Interviewer: Let's start with the two chains. What is the target?

Designer: It is the C-terminal domain of a Ger(x)C family spore germination protein from an unclassified Paenibacillus, possibly one domain of a longer chain. Target sequence: MDGVYVISKGTSQGRVAGADADGTRYVNYERVHQYPLYVYGNGGKTPDLTLMLRHPKTRITARKQGDGVTFDLVTSVKSSITEDHGAPRSPHAMEQEAEKQIESQIRDTFEKTKSRKIDSYGLVEHLYRHNLPLWQQEVSQRADPLERFKLGKVEVHVDILNASTYKYSD

Interviewer: And the binder?

Designer: A 66-residue minibinder, which serves as the first reference. Starting binder sequence: SREEIDEELRDYLTAALEFINETGMPHEEGKKMIRKQVEKILAKHGVKNYKIHILLTDEQLTLFIR

Predicted structure:
Amino acid sequence: MDGVYVISKGTSQGRVAGADADGTRYVNYERVHQYPLYVYGNGGKTPDLTLMLRHPKTRITARKQGDGVTFDLVTSVKSSITEDHGAPRSPHAMEQEAEKQIESQIRDTFEKTKSRKIDSYGLVEHLYRHNLPLWQQEVSQRADPLERFKLGKVEVHVDILNASTYKYSD
Amino acid sequence: SREEIDEELRDYLTAALEFINETGMPHEEGKKMIRKQVEKILAKHGVKNYKIHILLTDEQLTLFIR
Repeated sequence: MDGVYVISKGTSQGRVAGADADGTRYVNYERVHQYPLYVYGNGGKTPDLTLMLRHPKTRITARKQGDGVTFDLVTSVKSSITEDHGAPRSPHAMEQEAEKQIESQIRDTFEKTKSRKIDSYGLVEHLYRHNLPLWQQEVSQRADPLERFKLGKVEVHVDILNASTYKYSD
Repeated sequence: SREEIDEELRDYLTAALEFINETGMPHEEGKKMIRKQVEKILAKHGVKNYKIHILLTDEQLTLFIR
């Protein structure tokens, strides 16, 4: 019998909520889902671009680095524009705005949950399933393995599927 | 069935984390308590030849069985 069981304080994941949990939407979800992303391109209080995101996929690779483990993440997500109120810009610029915001969400959630000793991205389970020797060295031999976990590269690819046709539909 | 084992383990582990936090049980003592009960649950369902590892903090409990 082979299994991993994760129990967080409260019930399932009720202790991390709101903006502090934003990154989990991209990394630790197994099901297809849709949700809006509100993009703040000018740092303002209102979004200038709204995307409907679909099918986020994140590939995790782990490497031993120094006295800990560094995880590189590559996230891909498909999207469609639902509202665009910003200054004119290319589809590529819109994708870069969204990619930067998503990367920040992934990094912020990681750091906030790590400081609370919560493995929000299932990185311990990832090592167990995909690199058992590294799990044995860096997890089973340590009281607080998360302390030595770091994110390395967080690469985000947003594909805006309706970028060429959005303005014509108005 | 595997689903029955999974459900029973998750139910127990949820209660165990709450109990450890409520009582202030030292984490090493908590791990020993959890190991014993998990072994009983696995034996109840005829599971043999396994290894258990437990990570326990105030916020999260992870059980590994292989």

Interviewer: Where does it sit?

Designer: Mostly along the target's first strand, Gly3 to Ser8, with the target's Met1 at one end and a helix carrying Val124, Glu125 and Tyr128 nearby. The binder lays its first helix and its last strand against this surface. Structures and effects alike come from a prediction model's view of the interface; nothing here is measured.

Interviewer: First mutant: D6M + L9P, both on the binder's first helix. Asp6 hydrogen-bonds to the target's Tyr5, and Leu9 rests on that same tyrosine. Does the pair hurt binding?

Designer: Yes, predicted binding suffers, and the reference stays. The model no longer places the binder with any confidence, so there are no new contacts to read. Proline tends to break a helix, which may be part of it, but the two substitutions can't be separated.

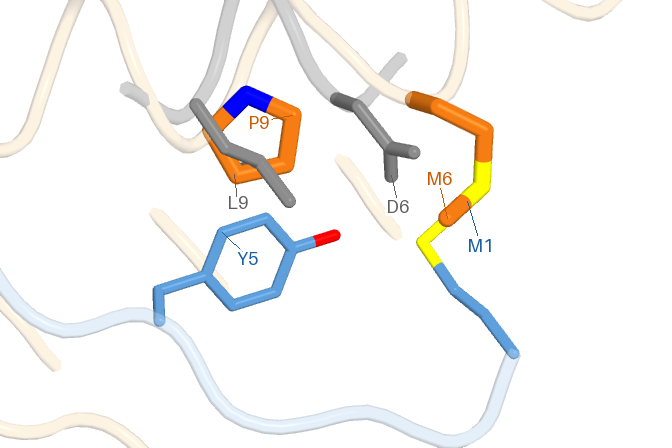
D6M and L9P near target Met1 and Tyr5, with the old side chains in gray, the new ones in orange and the target's residues in blue. Dashes in these pictures mark polar contacts in a single prediction; the text goes by what most predictions agree on, which may be fewer bonds.

Interviewer: Next, T14V + N21Q + V47I. Thr14 and Asn21 on the first helix only graze the target's Ile7 and Lys9, while Val47, in a loop, sits on Met1. Better, worse or tie?

Designer: Tie, by prediction, so the reference is unchanged. Val14 now makes fuller contact with the target's Ile7, Gln21 still only skims Lys9, and Ile47 keeps Met1. These are modest changes at the rim of the contact, which probably explains the small effect.

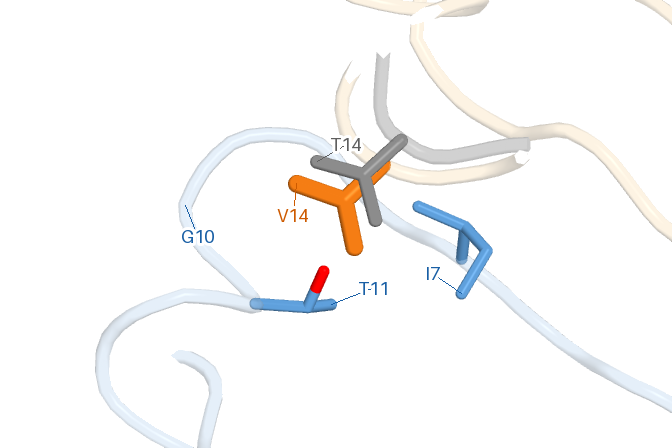
T14V beside target Ile7, Gly10 and Thr11.

Interviewer: Now T62V + F64W on the last strand. Thr62 brushes the target's Val4, Tyr5 and Val6; Phe64 lies among Val4, Val124, Tyr128 and Trp135. Does this undermine what the reference does well?

Designer: No, the mutant is expected to keep pace, no more, and the reference carries on as it was. Trp64 holds all four of phenylalanine's partners and Val62 settles on Val6, though a few contacts elsewhere in the binder drop out. One large aromatic seems able to stand in for another here.

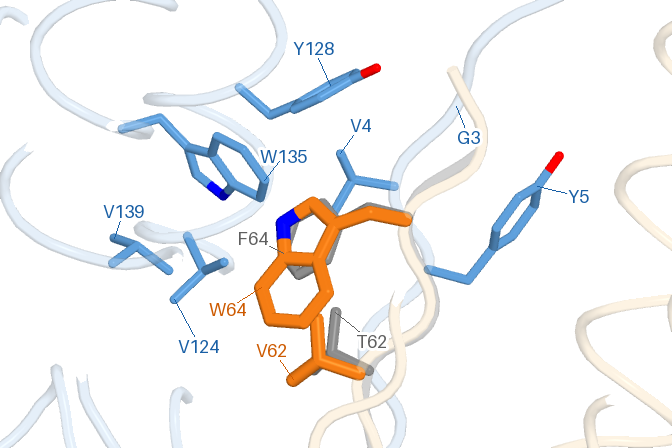
T62V and F64W near target Gly3, Val4, Tyr5, Val124, Tyr128, Trp135 and Val139.

Interviewer: Same strand: Q60I + L61M. The Gln60 side chain hydrogen-bonds to the target's Ser8 and to the backbone of Asp119, and it also touches Val6 and Ile118. Leu61 pairs backbone to backbone with Ile7. Does binding suffer?

Designer: Yes, the prediction is worse, and neither substitution is kept. The model can't settle on a pose. Isoleucine's side chain cannot make glutamine's hydrogen bonds, a plausible cost, though L61M may share the blame.

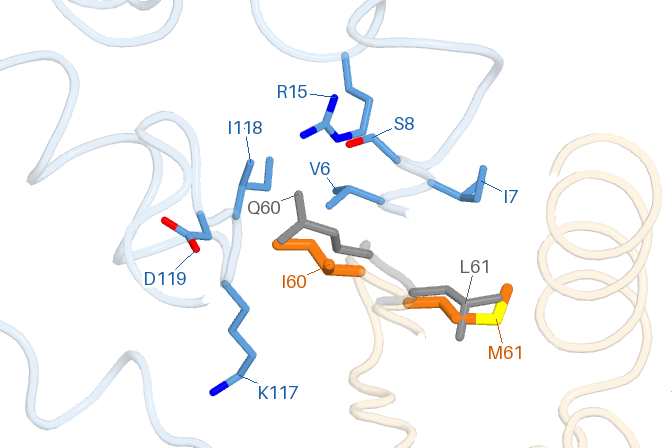
Q60I and L61M, laid onto the earlier design's pose, near target Val6, Ile7, Ser8, Arg15, Lys117, Ile118 and Asp119.

Interviewer: Tag this one: E59Q + L61E + F64Y. Glu59 has a salt bridge with the target's Arg116, touches Ile118 and pairs through its backbone with Lys9. Leu61 and Phe64 are as you described them.

Designer: Worse, as modelled, and the reference holds. Again there is no trustworthy placement to inspect. Tyrosine would bring a polar hydroxyl to a largely nonpolar patch, which may not help, but three substitutions arrive at once and none can be singled out.

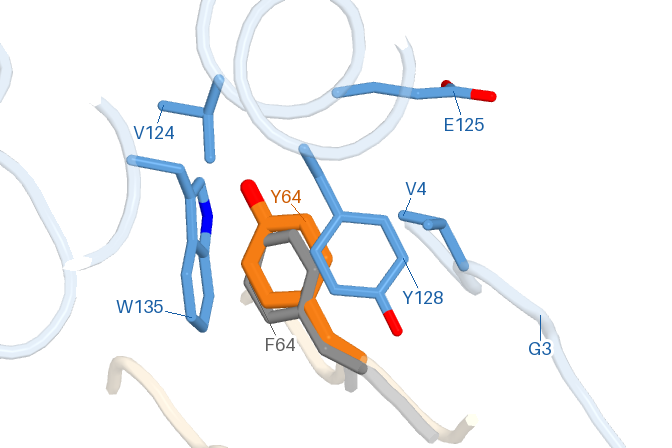
F64Y, laid onto the earlier design's pose, near target Gly3, Val4, Val124, Glu125, Tyr128 and Trp135.

Interviewer: Then L17G + V47A + L63F. Leu17 on the helix covers the target's Ile7, Val47 covers Met1, and Leu63 covers Tyr5 while pairing with its backbone. Does that undermine the reference?

Designer: Yes, heavily: the predicted loss is large, and all three are dropped. The binder's position becomes uncertain. Glycine removes a nonpolar side chain and loosens a helix, so it is a reasonable suspect, though not a proven one.

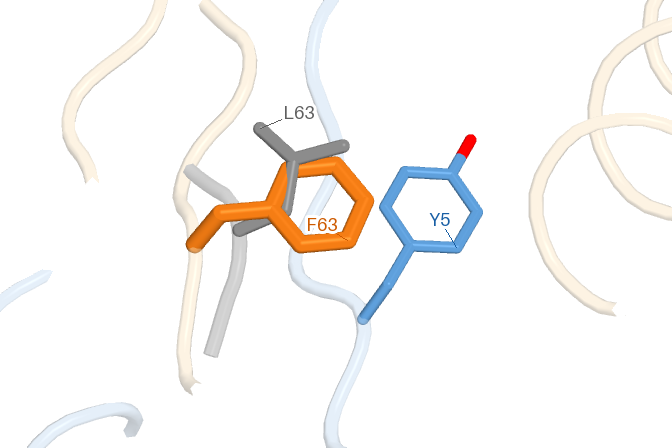
L63F, laid onto the earlier design's pose, near target Tyr5.

Interviewer: E59M + I65M. Glu59 still has its Arg116 salt bridge. Ile65 sits on Met1, pairs with Gly3's backbone, and uses its own backbone to hydrogen-bond with Tyr128. Does the mutant hurt binding?

Designer: No, it is predicted to help, and by a wide margin; both methionines go into the new reference. The whole pose shifts. Met59 gives up Arg116 and lies against the target's Glu125 and Tyr128, keeping its pairing with Lys9. Met65 reaches both Met1 and Tyr5. Elsewhere, Asp6 gains a salt bridge with the target's Arg15, and Leu55 now meets Asn28. Flexible nonpolar side chains probably suit these spots, but the shift makes it hard to apportion credit.

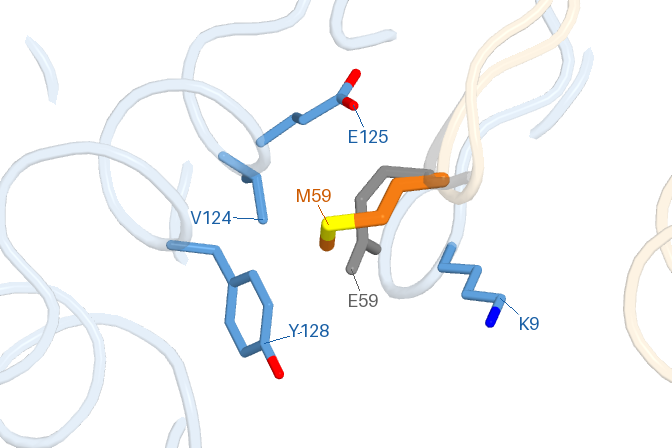
E59M, with the old binder laid onto the new pose, near target Lys9, Val124, Glu125 and Tyr128.

Interviewer: Against that reference, D6K + T14S. Asp6 now holds both Tyr5 and Arg15, and Thr14 lightly meets Ile7 and Gln13. Your tag?

Designer: Worse, and the computed drop is large, so the reference stands. Lys6 lies against Met1 and Arg15, putting positive beside positive, while Ser14 gains a hydrogen bond with Gln13. The charge reversal at position 6 is the likelier problem.

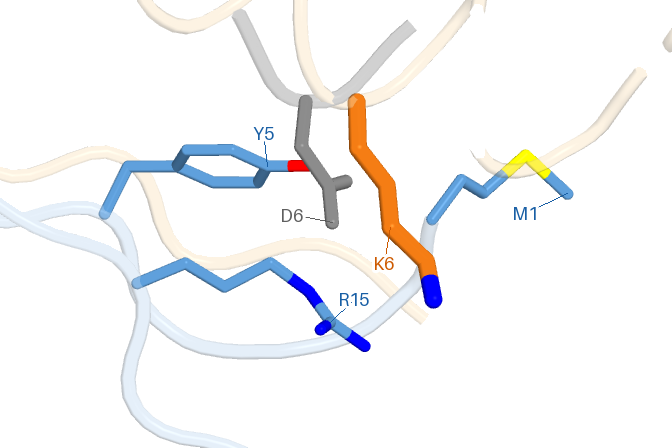
D6K near target Met1, Tyr5 and Arg15.

Interviewer: R10K + L17E + R66M. Arg10 skims the target's Ile7, Gln13 and Gly14; Leu17 covers Ile7; Arg66, at the chain's end, lightly meets Asp2, Gln34 and Tyr35. Does this undermine the reference?

Designer: Yes, the expected loss is again large, and nothing is carried forward. Lys10 finds no steady partner, Glu17 still lies on Ile7, and Met66 has only loose contacts. A charged side chain pressed on isoleucine is a poor match, so L17E is a fair suspect.

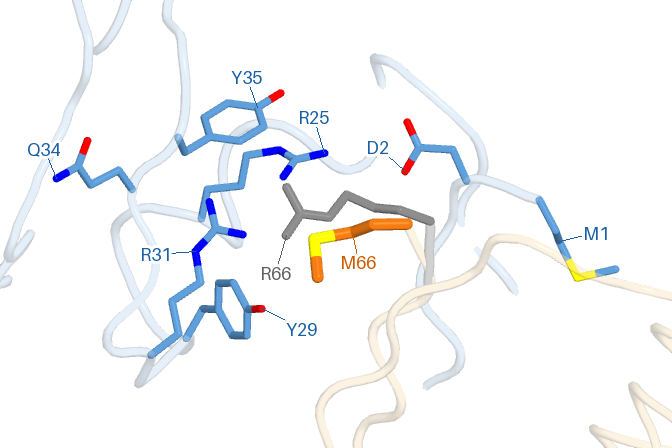
R66M near target Met1, Asp2, Arg25, Tyr29, Arg31, Gln34 and Tyr35.

Interviewer: A gentler pair, then: R10Q + L17V, with the same starting contacts at both positions. Does it hurt?

Designer: Yes, and predicted binding falls far, so the reference keeps Arg10 and Leu17. Gln10 only grazes Tyr5 and Gly14, and Val17 stays on Ile7. Some strand contacts even increase. Valine is smaller than leucine, but the contacts don't really account for so large a drop.

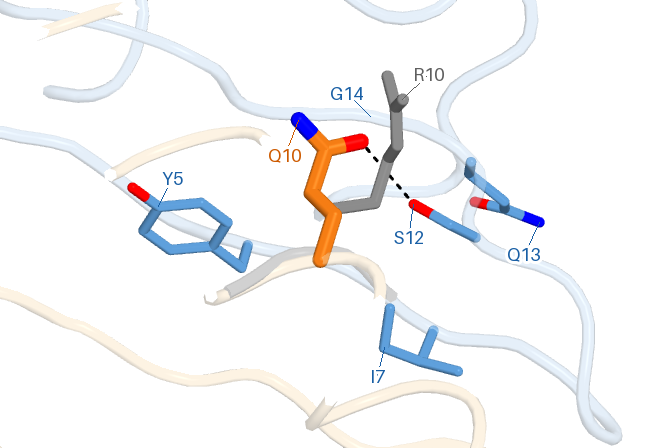
R10Q near target Tyr5, Ile7, Ser12, Gln13 and Gly14.

Interviewer: L55Q + M65I. Leu55 sits on the target's Asn28 and Glu30. Met65 touches Met1 and Tyr5 and pairs with Gly3, and this substitution restores the starting isoleucine. Better, worse or tie?

Designer: Worse, by prediction, and the reference stays put. Yet Gln55 picks up hydrogen bonds around Asn28, Tyr29 and Glu30, and Ile65 keeps every contact methionine had. The contacts leave this result unexplained.

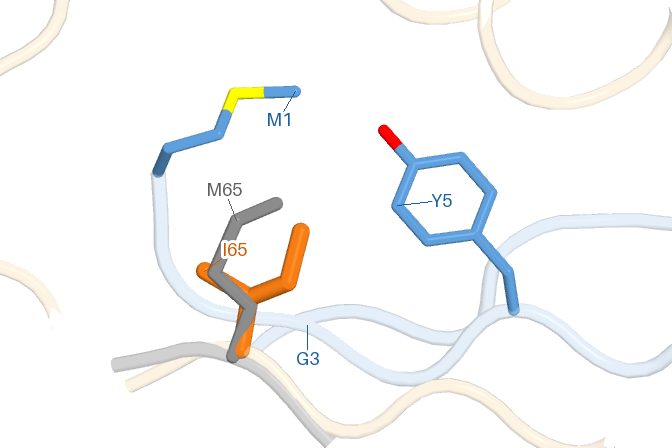
M65I near target Met1, Gly3 and Tyr5.

Interviewer: R10N + N21D, both on the first helix. Arg10 has its usual light touches, and Asn21 just reaches Lys9. Does the mutant undermine the reference?

Designer: Yes, it is modelled as worse, and both substitutions are set aside. Asp21 does form a salt bridge with the target's Lys9, while Asn10 touches little. So an added salt bridge doesn't guarantee a gain, and the contacts don't say why this one falls short.

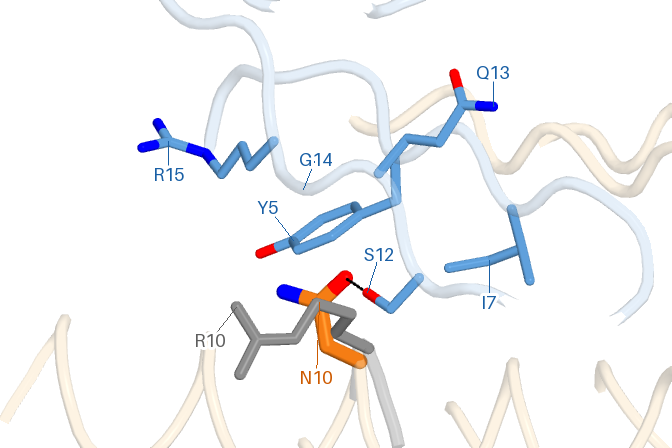
R10N near target Tyr5, Ile7, Ser12, Gln13, Gly14 and Arg15.

Interviewer: L17F + L55F + M59L, all nonpolar for nonpolar. Leu17 covers Ile7, Leu55 meets Asn28 and Glu30, and Met59 meets Glu125 and Tyr128. Does binding suffer?

Designer: Yes, badly, according to the prediction, and the reference is untouched. The model loses its confident placement. Two bulkier phenylalanines may crowd a close fit, but nothing shows which of the three does the harm.

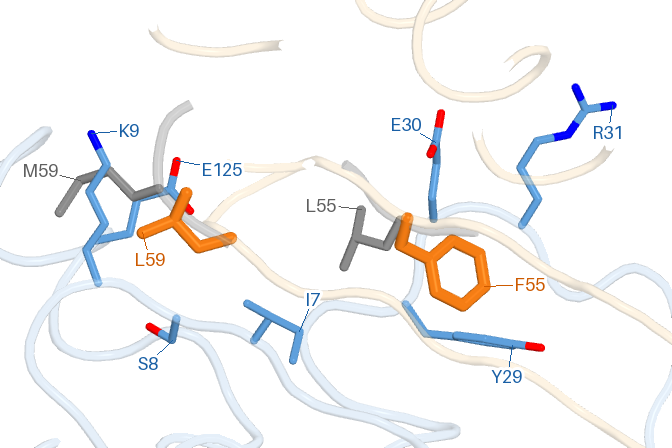
L55F and M59L, laid onto the earlier design's pose, near target Ile7, Ser8, Lys9, Tyr29, Glu30, Arg31 and Glu125.

Interviewer: T14I + N21Q. Thr14 lightly meets Ile7 and Gln13; Asn21 just reaches Lys9. Your tag?

Designer: Better, by prediction, and both join the reference. Ile14 presses properly against Ile7 and Gln13, whereas Gln21 has no steady partner. The larger nonpolar side chain beside Ile7 is the likelier source of the gain. There are blemishes: Met59 trades its Lys9 pairing for a backbone hydrogen bond to Glu125, and the binder's Asp58 comes near that same glutamate, negative beside negative.

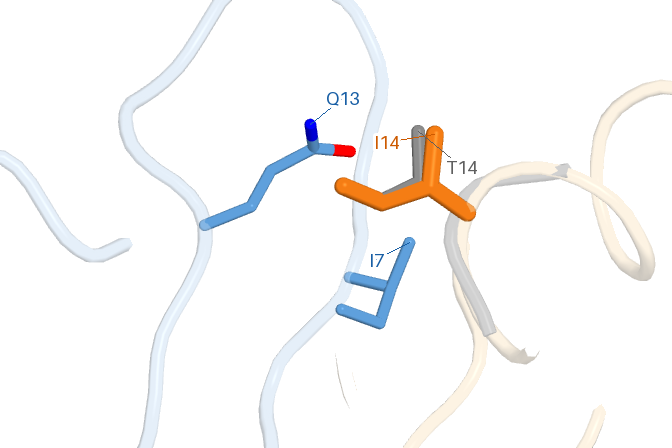
T14I near target Ile7 and Gln13.

Interviewer: Back to the strand with L61M + F64Q. Leu61 pairs with Ile7's backbone, and Phe64, since the pose shifted, lies on Val4, Thr24 and Arg31. Does this undermine the reference?

Designer: Yes, the mutant is expected to bind worse, and the reference is kept. Met61 keeps the pairing and adds side-chain contact with Ile7, but Gln64 retains only Val4. Losing the broad aromatic face is the probable cost.

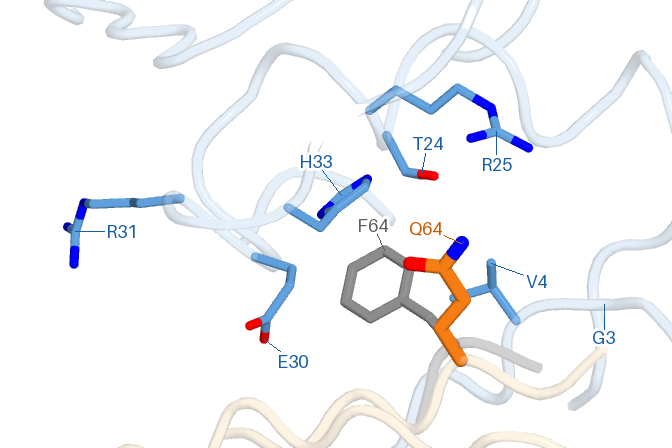
F64Q near target Gly3, Val4, Thr24, Arg25, Glu30, Arg31 and His33.

Interviewer: R2K + R10L + L55R. Arg2 sits near the target's Arg15, like charge by like charge. Arg10 makes its light touches, and Leu55 meets Asn28 and Glu30. Does it hurt binding?

Designer: No, it is predicted to help, and all three enter the reference. Lys2 rests on Met1, Leu10 covers Tyr5 and Gly14, and Arg55 keeps Asn28 while forming a salt bridge with Glu125. Asp58 no longer crowds that glutamate. Opposite charges meeting at Glu125 plausibly contribute, but the three substitutions share the credit.

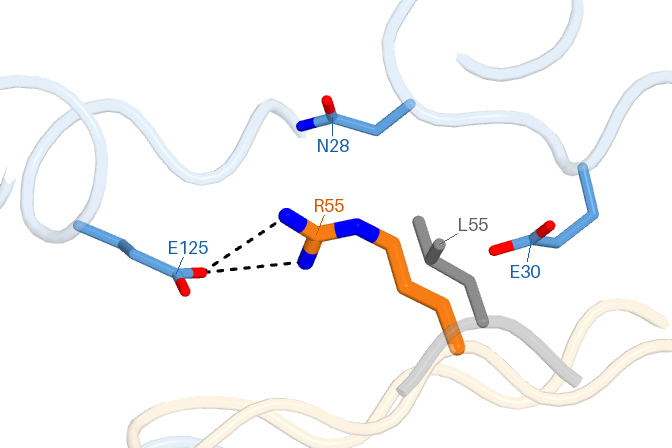
L55R near target Asn28, Glu30 and Glu125.

Interviewer: So where does the reference end up?

Designer: That last mutant is the overall best, predicted to be far better than the start. It carries R2K + R10L + T14I + N21Q + L55R + E59M + I65M. Final binder sequence: SKEEIDEELLDYLIAALEFIQETGMPHEEGKKMIRKQVEKILAKHGVKNYKIHIRLTDMQLTLFMR

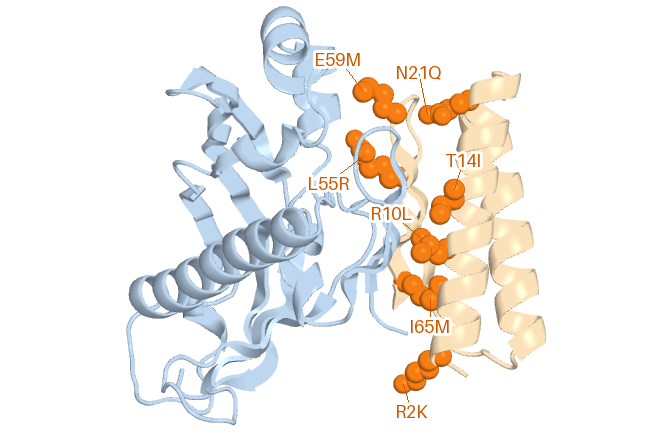
The whole final complex, with the target in pale blue, the binder in pale orange and the side chains that differ from the start as orange spheres.

Interviewer: What does this target want from a binder?

Designer: On the helix, the predictions favor a nonpolar face against the target's Tyr5 and Ile7: leucines at 9, 10, 13 and 17, with isoleucine at 14. Position 17 looks demanding, since every mutant that replaces its leucine, whether with glycine, glutamate, valine or phenylalanine, is predicted to do far worse, though always with other substitutions present. Among these nonpolar residues, keep Asp6, which serves Tyr5 and Arg15; both mutants that replace it lose ground.

Interviewer: And the strand?

Designer: Let it pair with the target's first strand through 61, 63 and 65. Keep Gln60 for its polar contacts and a large aromatic at 64, where tryptophan ties but mutants with tyrosine or glutamine fall behind. Methionine at 59 and 65 comes with the largest predicted gain, though how much each contributes is open. At 55, arginine suits Glu125.

Interviewer: What should a designer avoid?

Designer: Positive charge beside Arg15, charged or undersized side chains over Ile7, and proline within the helix, with the caution that none of these was isolated. And don't simply count contacts: some mutants gain hydrogen bonds or a salt bridge and are still predicted to bind worse.